# Fitting a nanobody to a methionine-rich surface

How do you grip a surface that mixes flexible, greasy methionines with polar groups needing hydrogen-bond partners? That was the problem posed by a helix and its neighboring strands on the nascent polypeptide-associated complex protein of Thermoplasma volcanium. All structures and binding outcomes here were computed, not measured.

Target: MIPGRMNSREMRRLMAQMGIKSTEMDDVKKVIFVGKEKDYVIENAQVTMIEAQGVKTFQVVGDFRETPKKQEGKKEETFPEDDIKLVMDQTGVAREKAIEALKAASGEPAQAILNLTQK

Starting nanobody: EVQLVESGGGVVQPGGSLRLSCAASGFTIGLYFMYWYRQAAGIERELIASIPIGNVTFYVDSVKGRFTISRDNSENTMYLQMNSLRAEDTGLYYCAADNLNFTSDGFNPLESYWGQGTLVTVSS

Folding the sequences together gives this model.
């Protein structure tokens, strides 16, 4: 039938005529869409930015998954259990407070203990 | 099944108006680059207007200010409002849709669809 399909050269010329350009965003590896009730994550992302008349649109290709809504500031830091216990044993604080002190001390138990016992 | 069906063509006097419709089935028009082309007798098919993803519109100079492309996603239909029609606007009007793959090297159509066209005749 009619060869209505444009080859890549013809399509490139048409897009240029319309002022449409694309740029690959090679430094983007993950895209997170923050939704009202859940988040959507695309891992191993390949992202292409398309610009037309100052409007930017993004094509995202990768491994799609949904995730429960992420609560800001609620991130579980993992430290060695022995370090957590050491801080708790030396200072008498609860586990949550020992974890917070370790976080503030960049994971160093001695510094966390010092911070919690400092006057 | 994918289909594009044009309608609204007809005979009109110079200075008149027509509204063309392109009803799509089998895909969602908001996700595709949508185009209007026209073909006058003895001339290659030419792009006249497009509405790519993101609601950006493009018109060739010969129709700027006279033609307006639009779409209604709830009706899955694209329109071409043609005003101030001239004899040289006579031709067969096609709608087309492309699902494009965008890369830094270019744009490669993954799927391309065409309607069968609707005839517009502008004569005194």
């Amino acid at each position: 039938m009619i060869p209505g399909r444009m080859n890549s050269r013809e399509m490139r010329r048409l897009m240029a005529q319309m002022g449409i350009k694309s740029t690959e965003m090679d430094d983007v590896k993950k895209v997170i869409f923050v939704g009202k009730e859940k988040d959507y994550v695309i891992e191993n992302a390949q992202v292409t930015m398309i610009e037309a008349q100052g409007v930017k649109t993004f094509q995202v290709v990768g491994d799609f998954r949904e995730t429960p809504k992420k609560q800001e500031g609620k991130k579980e830091e993992t430290f060695p259990e022995d370090d957590i216990k050491l801080v708790m044993d030396q200072t008498g604080v609860a586990r949550e407070k020992a974890i917070e002190a370790l976080k503030a001390a960049s994971g160093e138990p001695a510094q966390a203990i010092l911070n919690l016992t400092q006057k | 099944e994918v289909q594009l069906v044009e309608s609204g063509g007809g005979v009109v006097q110079p200075g008149g108006s027509l509204r063309l419709s392109c009803a799509a089935s089998g895909f969602t028009i908001g996700l595709y680059f949508m185009y209007w082309y026209r073909q006058a007798a003895g001339i290659e098919r030419e792009l006249i207007a497009s509405i790519p993803i993101g609601n950006v519109t493009f018109y060739v100079d010969s129709v700027k200010g006279r033609f307006t492309i639009s779409r209604d996603n709830s009706e899955n239909t694209m329109y071409l409002q043609m005003n101030s029609l001239r004899a040289e606007d006579t031709g067969l009007y096609y709608c087309a849709a492309d699902n494009l793959n965008f890369t830094s090297d270019g744009f490669n159509p993954l799927e391309s669809y065409w309607g069968q066209g609707t005839l517009v005749t502008v004569s005194s």

Numbering runs sequentially along each chain, not by an antibody scheme. Changes were always to the binder, whose binding loops are CDR1, CDR2 and CDR3.

## CDR2 and the flank of CDR3

Step 1 paired Pro52→Ile with Val56→Ala in CDR2. The proline had rested on target Ile20, the valine on target Ala52, Gln53 and Val55. With both changes in place, the binder was predicted to bind worse. No reliable pose emerged to explain why.

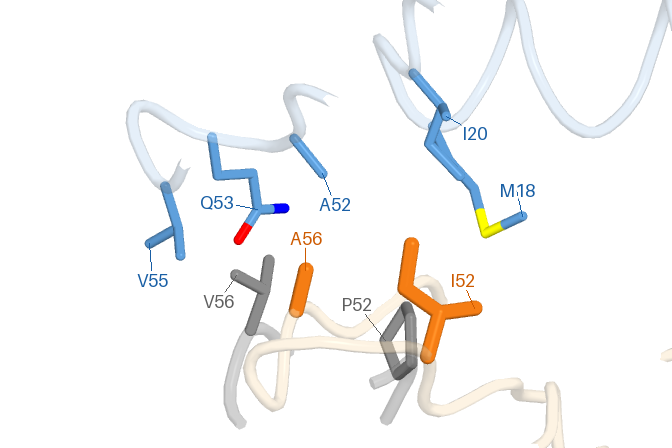
Pro52→Ile and Val56→Ala near target Ile20 and Ala52, with old side chains gray, new ones orange and target residues blue. These views use one predicted model apiece and draw its polar contacts as dashes; the text follows the consensus of the predictions, so the two can differ.

Step 2 tried Ile53→Pro in CDR2 and Pro109→Ile in CDR3. The isoleucine had grazed target Thr57, and the proline had sat against target Met11. The variant was expected to bind about as well as the starting design, which stayed. Its contacts were uncertain.

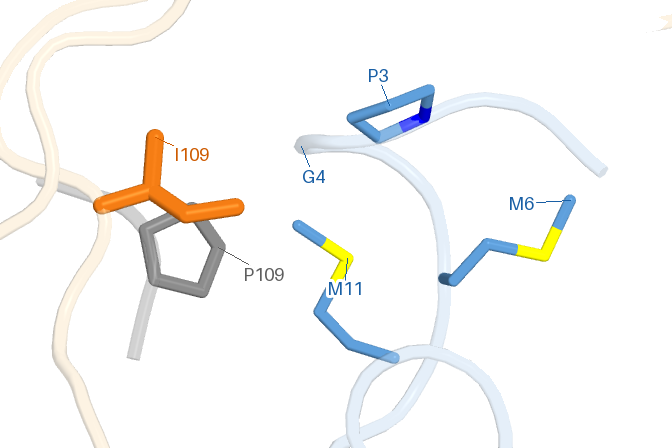
Pro109→Ile near target Met6 and Met11.

Step 3 combined Val56→Ala, Ser104→Gly and Pro109→Ile, replacing residues that touched the target's Ala52 region, Glu24 and Met11, respectively. This was a predicted improvement and became the running best. The glycine backbone hydrogen-bonded to target Ser22 and Glu24, while the isoleucine kept target Met11. Glycine may have let CDR3 settle against the strand, though no change was isolated.

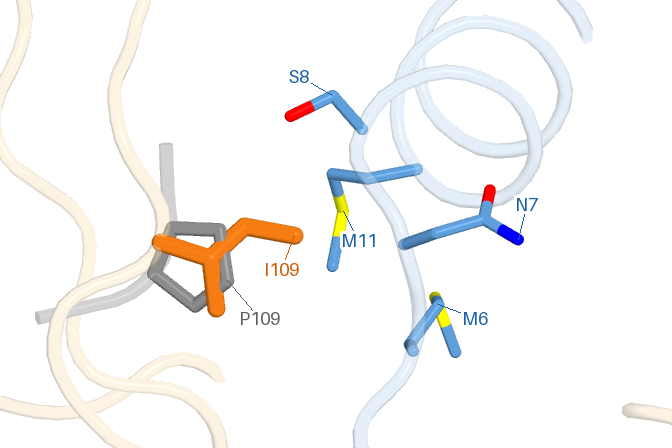
Pro109→Ile near target Ser8 and Met11.

Step 4 made Phe33→Lys in CDR1, Thr57→Leu and Ile109→Trp. The phenylalanine had brushed target Met15 and Ile20, the threonine had brushed target Gln53, and the isoleucine had leaned on target Met11. In the model, this binder fell far short of the running best and had no dependable pose. A charge beside greasy residues or an oversized ring could have been responsible.

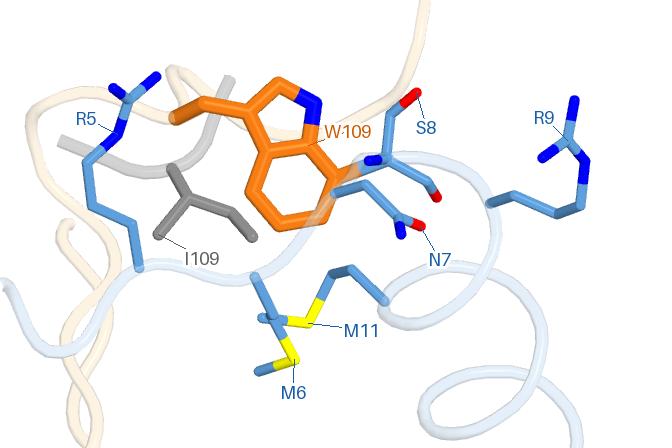
Ile109→Trp near target Arg5, Ser8 and Met11.

## The helix end and neighboring strands

Step 5 brought Phe58→Tyr, Leu100→Val and Gly106→Asp. The phenylalanine had covered target Gln17 and Met18, the leucine target Met11 and Met15, and the glycine had just reached target Ser22. Predicted binding ended up about as before, so none was kept. The tyrosine added target Leu14 and hydrogen-bonded to Gln17, and the aspartate formed a salt bridge with target Arg12. Looser packing at binder positions 56 and 100 perhaps offset those gains.

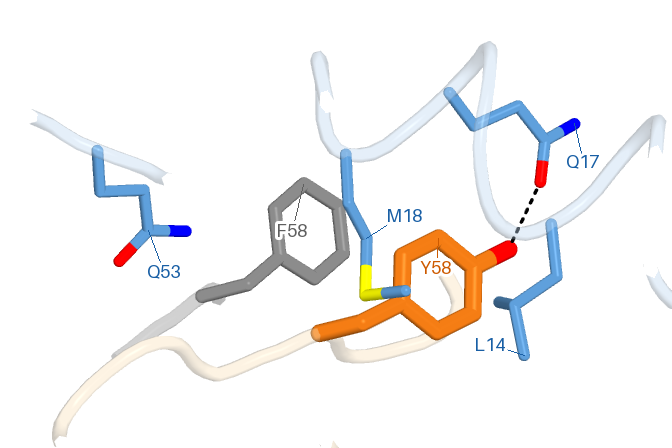
Phe58→Tyr near target Leu14, Gln17 and Met18.

Step 6 joined Phe58→Tyr to Pro52→Ile, where the ring had touched target Gln17 and Met18, and the proline target Met18 and Ile20. I read the prediction as a gain, and both were carried forward. Those contacts survived, the tyrosine added target Leu14, and binder Phe33 settled onto target Met11 and Met15. Fuller hydrophobic coverage of the helix was a likely reason.

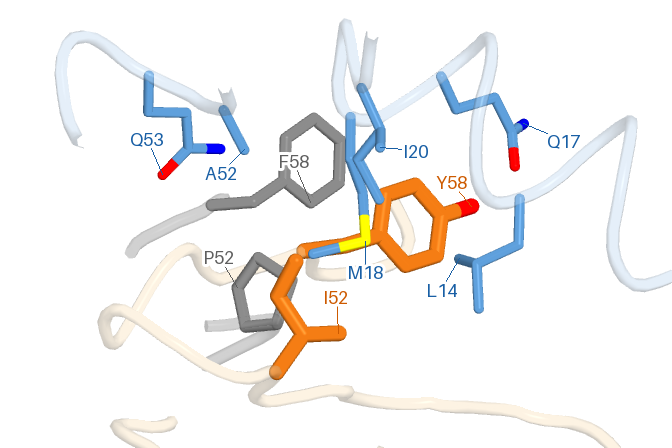
Phe58→Tyr and Pro52→Ile near target Leu14, Met18 and Ile20.

Step 7 tested Thr57→His and Gly104→Gln, at residues whose backbones had hydrogen-bonded to target Gln53 and Ser22, respectively. With these in place, computed binding was worse. The pose was unresolved, but larger side chains might have hindered the close approach that backbone bonds need.

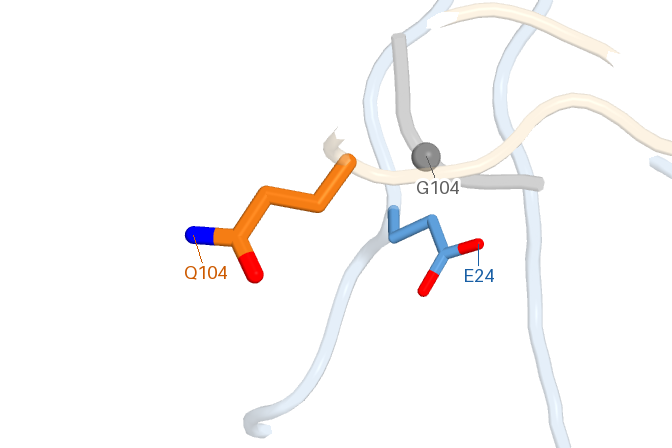
Gly104→Gln near target Glu24.

Step 8 made Ile53→Pro alone, where the isoleucine now lay against target Ile50 and Thr57. The variant was predicted to bind better and became the running best. Proline only skimmed target Thr57, so contacts did not explain the gain. It may have stiffened CDR2 in a shape useful in this background, since step 2 had shown no benefit.

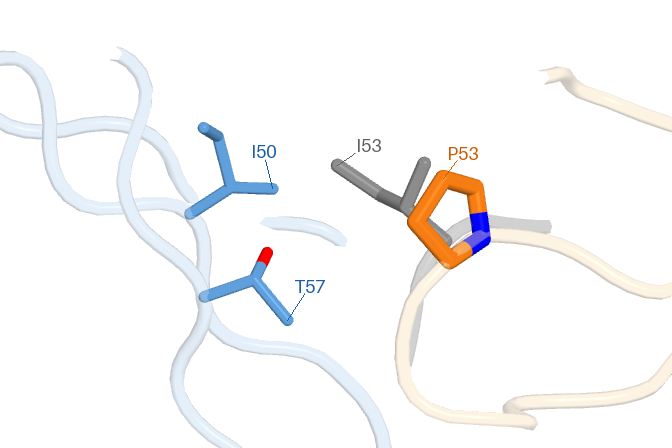
Ile53→Pro near target Ile50 and Thr57.

Step 9 combined Tyr58→Leu, Asn101→Thr and Gly104→Ser. The tyrosine had spanned target Leu14, Gln17 and Met18; the asparagine had hydrogen-bonded to target Gln59, and the glycine to target Ser22 and Glu24. The computed verdict was no real change, and the running best stayed. Contacts with target Leu14, Gln59 and Ser22 thinned, possibly balanced by new framework contacts with target Pro3 and Gly4.

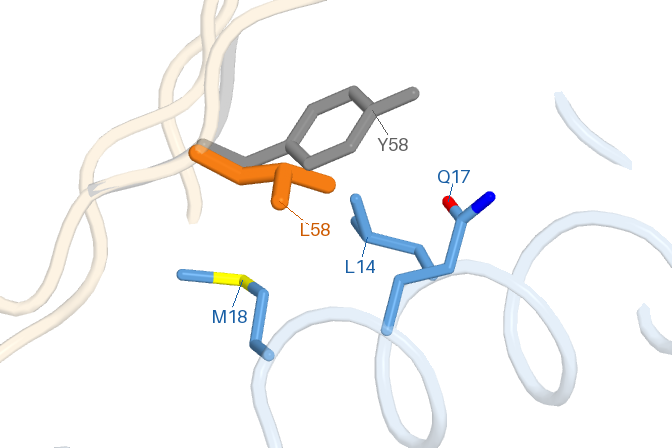
Tyr58→Leu near target Leu14, Gln17 and Met18.

## CDR3 between helix and strands

Step 10 was Thr103→Ser, at a residue with no lasting target contact. This binder roughly matched the running best in the model and was not kept. Serine merely grazed target Thr48, suggesting that this side chain contributed little.

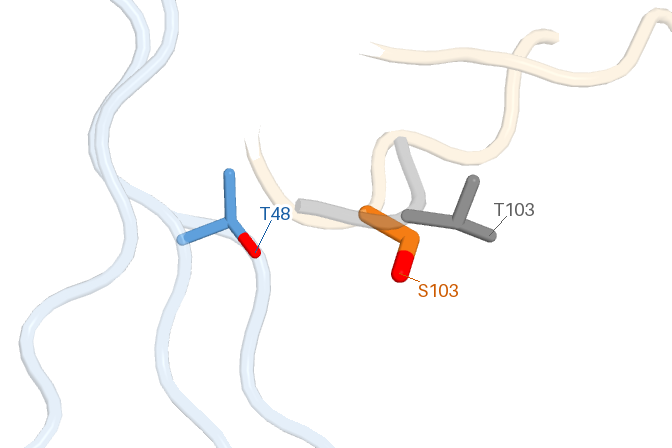
Thr103→Ser near target Thr48.

Step 11 repeated Thr103→Ser with Thr28→Ser in CDR1, neither threonine having held the target steadily. Predicted binding ended up about the same, and neither was retained. Binder position 28 stayed out of contact, so both lost methyl groups were probably dispensable.

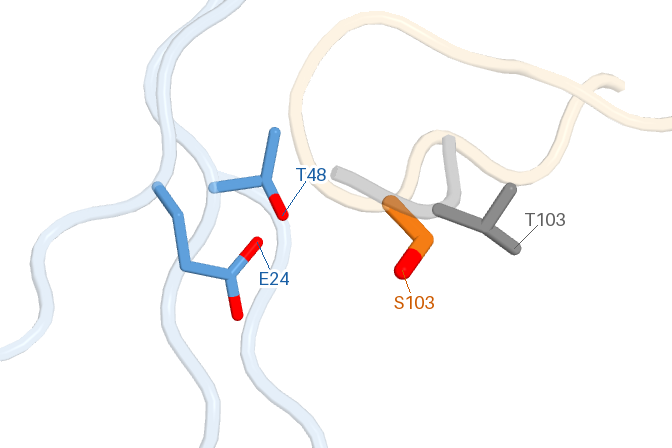
Thr103→Ser near target Glu24 and Thr48.

Step 12 made Asp98→Arg, Gly104→Ala and Phe107→Tyr. The aspartate had brushed target Arg5 and Met11, the glycine had bonded to target Ser22 and Glu24, and the phenylalanine had nestled among target Ser8, Met11, Arg12 and Met15. I saw a large predicted loss here. The arginine packed against target Met6 and Met11, and the tyrosine hydrogen-bonded to the helix backbone, but the alanine lacked both strand bonds. Losing those, or burying polar groups among methionines, may have outweighed the additions.

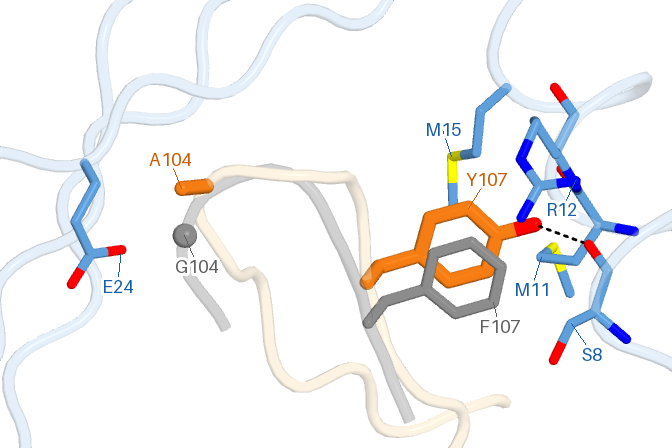
Phe107→Tyr and Gly104→Ala near target Met11, Met15 and Glu24.

Step 13 tried Asp105→Asn, where the aspartate had lightly touched target Ser22. With it in place, the binder was expected to bind much the same, and the running best stood. The asparagine only brushed target Arg12, so the charge seemed unimportant.

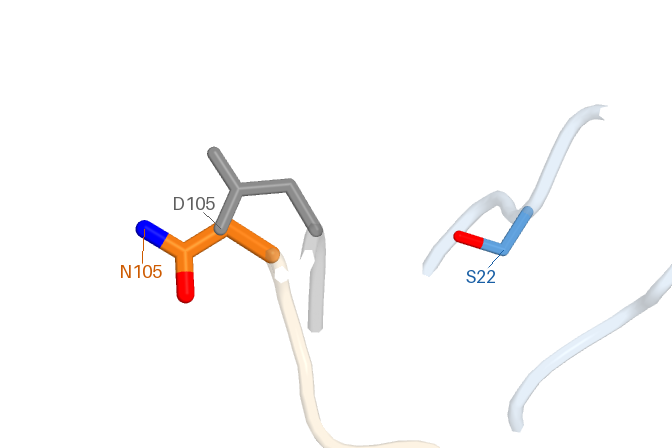
Asp105→Asn near target Ser22.

Step 14 paired Phe102→Glu with Ser112→Gln. The phenylalanine had contacted target Met15, Ser22, Thr48 and Ile50, with a backbone bond to Gln59; the serine had touched target Arg5. The variant was predicted to be far less able to bind, with no trustworthy pose. I suspected the carboxylate, which replaced a ring bridging helix and strands.

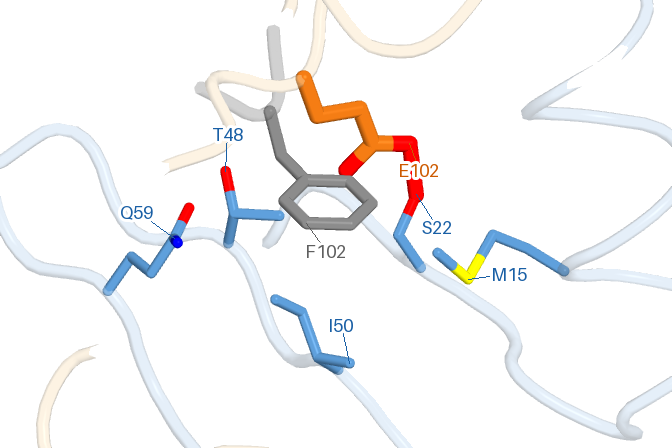
Phe102→Glu near target Met15, Thr48 and Ile50.

Step 15 made Asp98→Leu, at the fringe of target Arg5 and Met11, and Phe107→Asn, replacing the ring against target Ser8, Met11, Arg12 and Met15. This was a steep computed regression from the running best. Placement was uncertain, but a small amide probably could not cover the helix as the ring had.

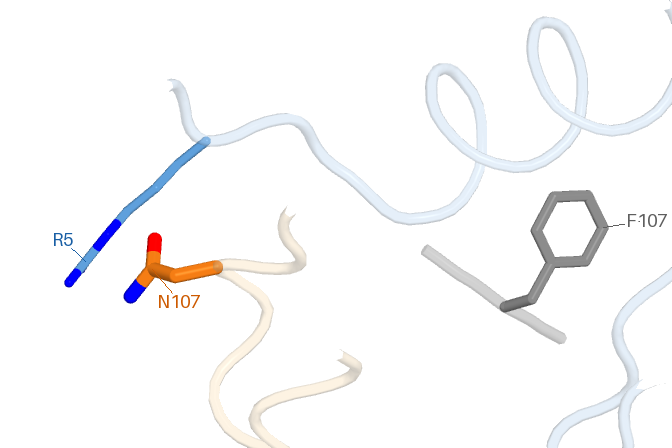
Phe107→Asn with target Arg5, the old binder overlaid on the new pose.

Step 16 combined Ser50→Asp, Leu100→Trp and Phe102→Leu. The serine had grazed target Leu14, the leucine had rested on target Met11, and the phenylalanine had linked target Met15 to the strands. In the model, this binder heavily underperformed the running best and could not be placed reliably. Added charge, crowding or the missing ring could each have contributed.

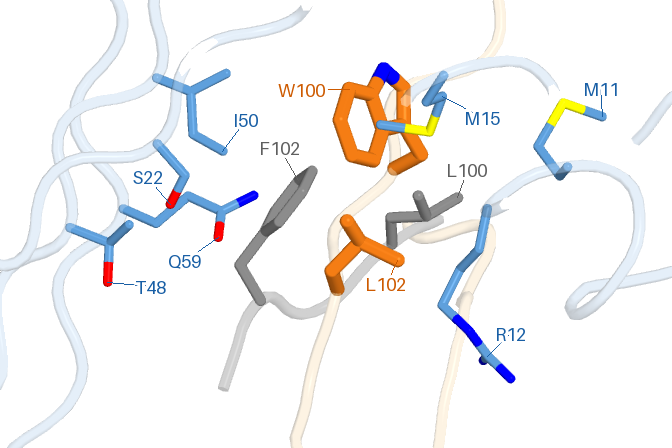
Phe102→Leu and Leu100→Trp near target Met11, Met15 and Ile50.

Step 17 joined Leu100→Val to Asp105→Asn, where the leucine had pressed on target Met11 and the aspartate had skimmed target Ser22. Predicted binding ended up slightly better, and both were kept. The new residues made only glancing contacts, but binder Phe102 gained target Ile20 and binder Trp114 gained target Pro3. The loop may have shifted subtly, though neither change had brought a gain in steps 5 or 13.

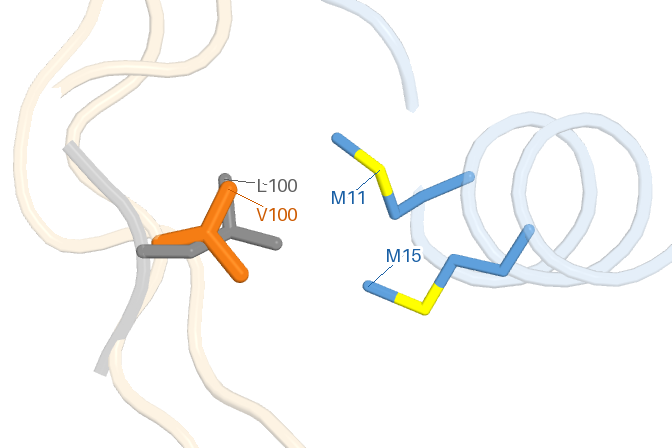
Leu100→Val near target Met11 and Met15.

## The edges of CDR2

Step 18 tested Ser50→Leu and Ser112→Gln, whose serines had touched target Leu14 and Arg5, respectively. I read the prediction as a loss. Both contacts persisted and the leucine added target Met18, but binder Phe33 lost target Ile20 and binder Tyr35 lost target Leu14. The extra bulk may have displaced CDR1.

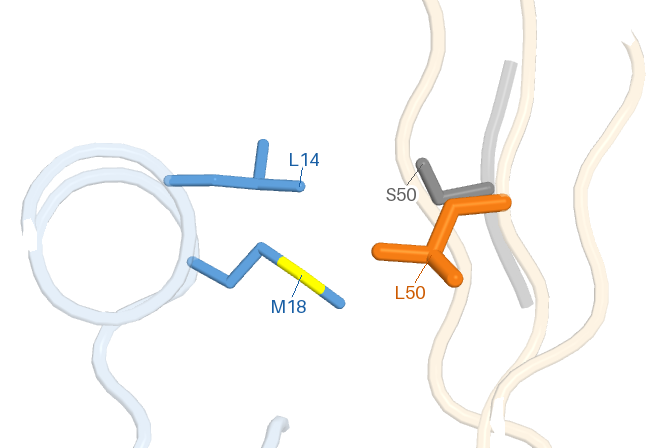
Ser50→Leu near target Leu14 and Met18.

Step 19 was Thr57→Asn, where the threonine's backbone had hydrogen-bonded to target Gln53. With it in place, modelled binding was about the same, and it was not adopted. The bond remained, presumably because it did not need the threonine side chain.

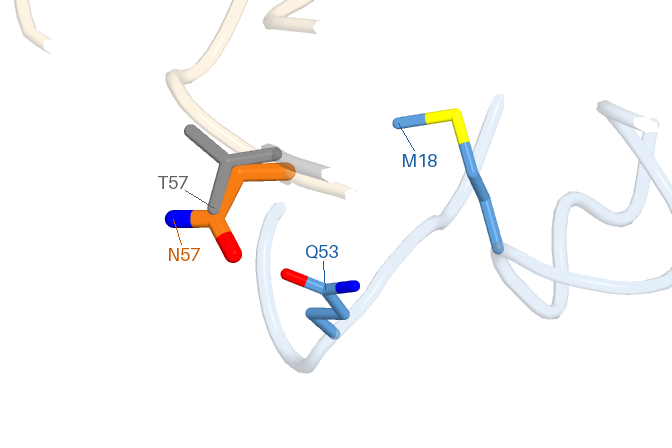
Thr57→Asn near target Met18 and Gln53.

## The whole interface

The overall best came from step 17 and carried Pro52→Ile, Ile53→Pro, Val56→Ala, Phe58→Tyr, Leu100→Val, Ser104→Gly, Asp105→Asn and Pro109→Ile. It was predicted to bind far better than the start, with moderate confidence in the modelled interface.

Final nanobody: EVQLVESGGGVVQPGGSLRLSCAASGFTIGLYFMYWYRQAAGIERELIASIIPGNATYYVDSVKGRFTISRDNSENTMYLQMNSLRAEDTGLYYCAADNVNFTGNGFNILESYWGQGTLVTVSS

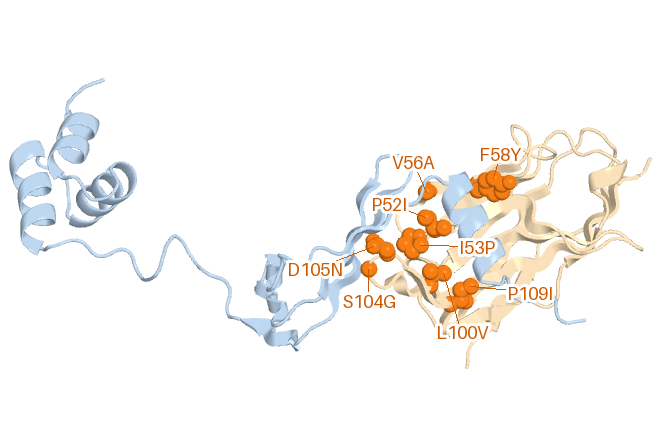
The final complex, with the target pale blue, the binder pale orange and side chains differing from the start as orange spheres.

The predictions favored hydrophobic coverage of target Met11, Leu14, Met15, Met18 and Ile20. On the binder, that meant phenylalanines at 102 and 107, supported by aromatics at 33, 35 and 58 and isoleucines at 52 and 109. They also favored proline at 53, the only change to help on its own, small residues at 50 and 56, and a modest aliphatic at 100. Backbone hydrogen bonds came from 57, 102 and 104, the last with glycine, though serine was tolerated.

The things to avoid were polar replacements for binder Phe102 or Phe107, new charges beside the target's hydrophobic patch, and extra bulk at binder positions 50, 100, 104 or 109. Those warnings were inferred from combined changes, so no single substitution could take the blame.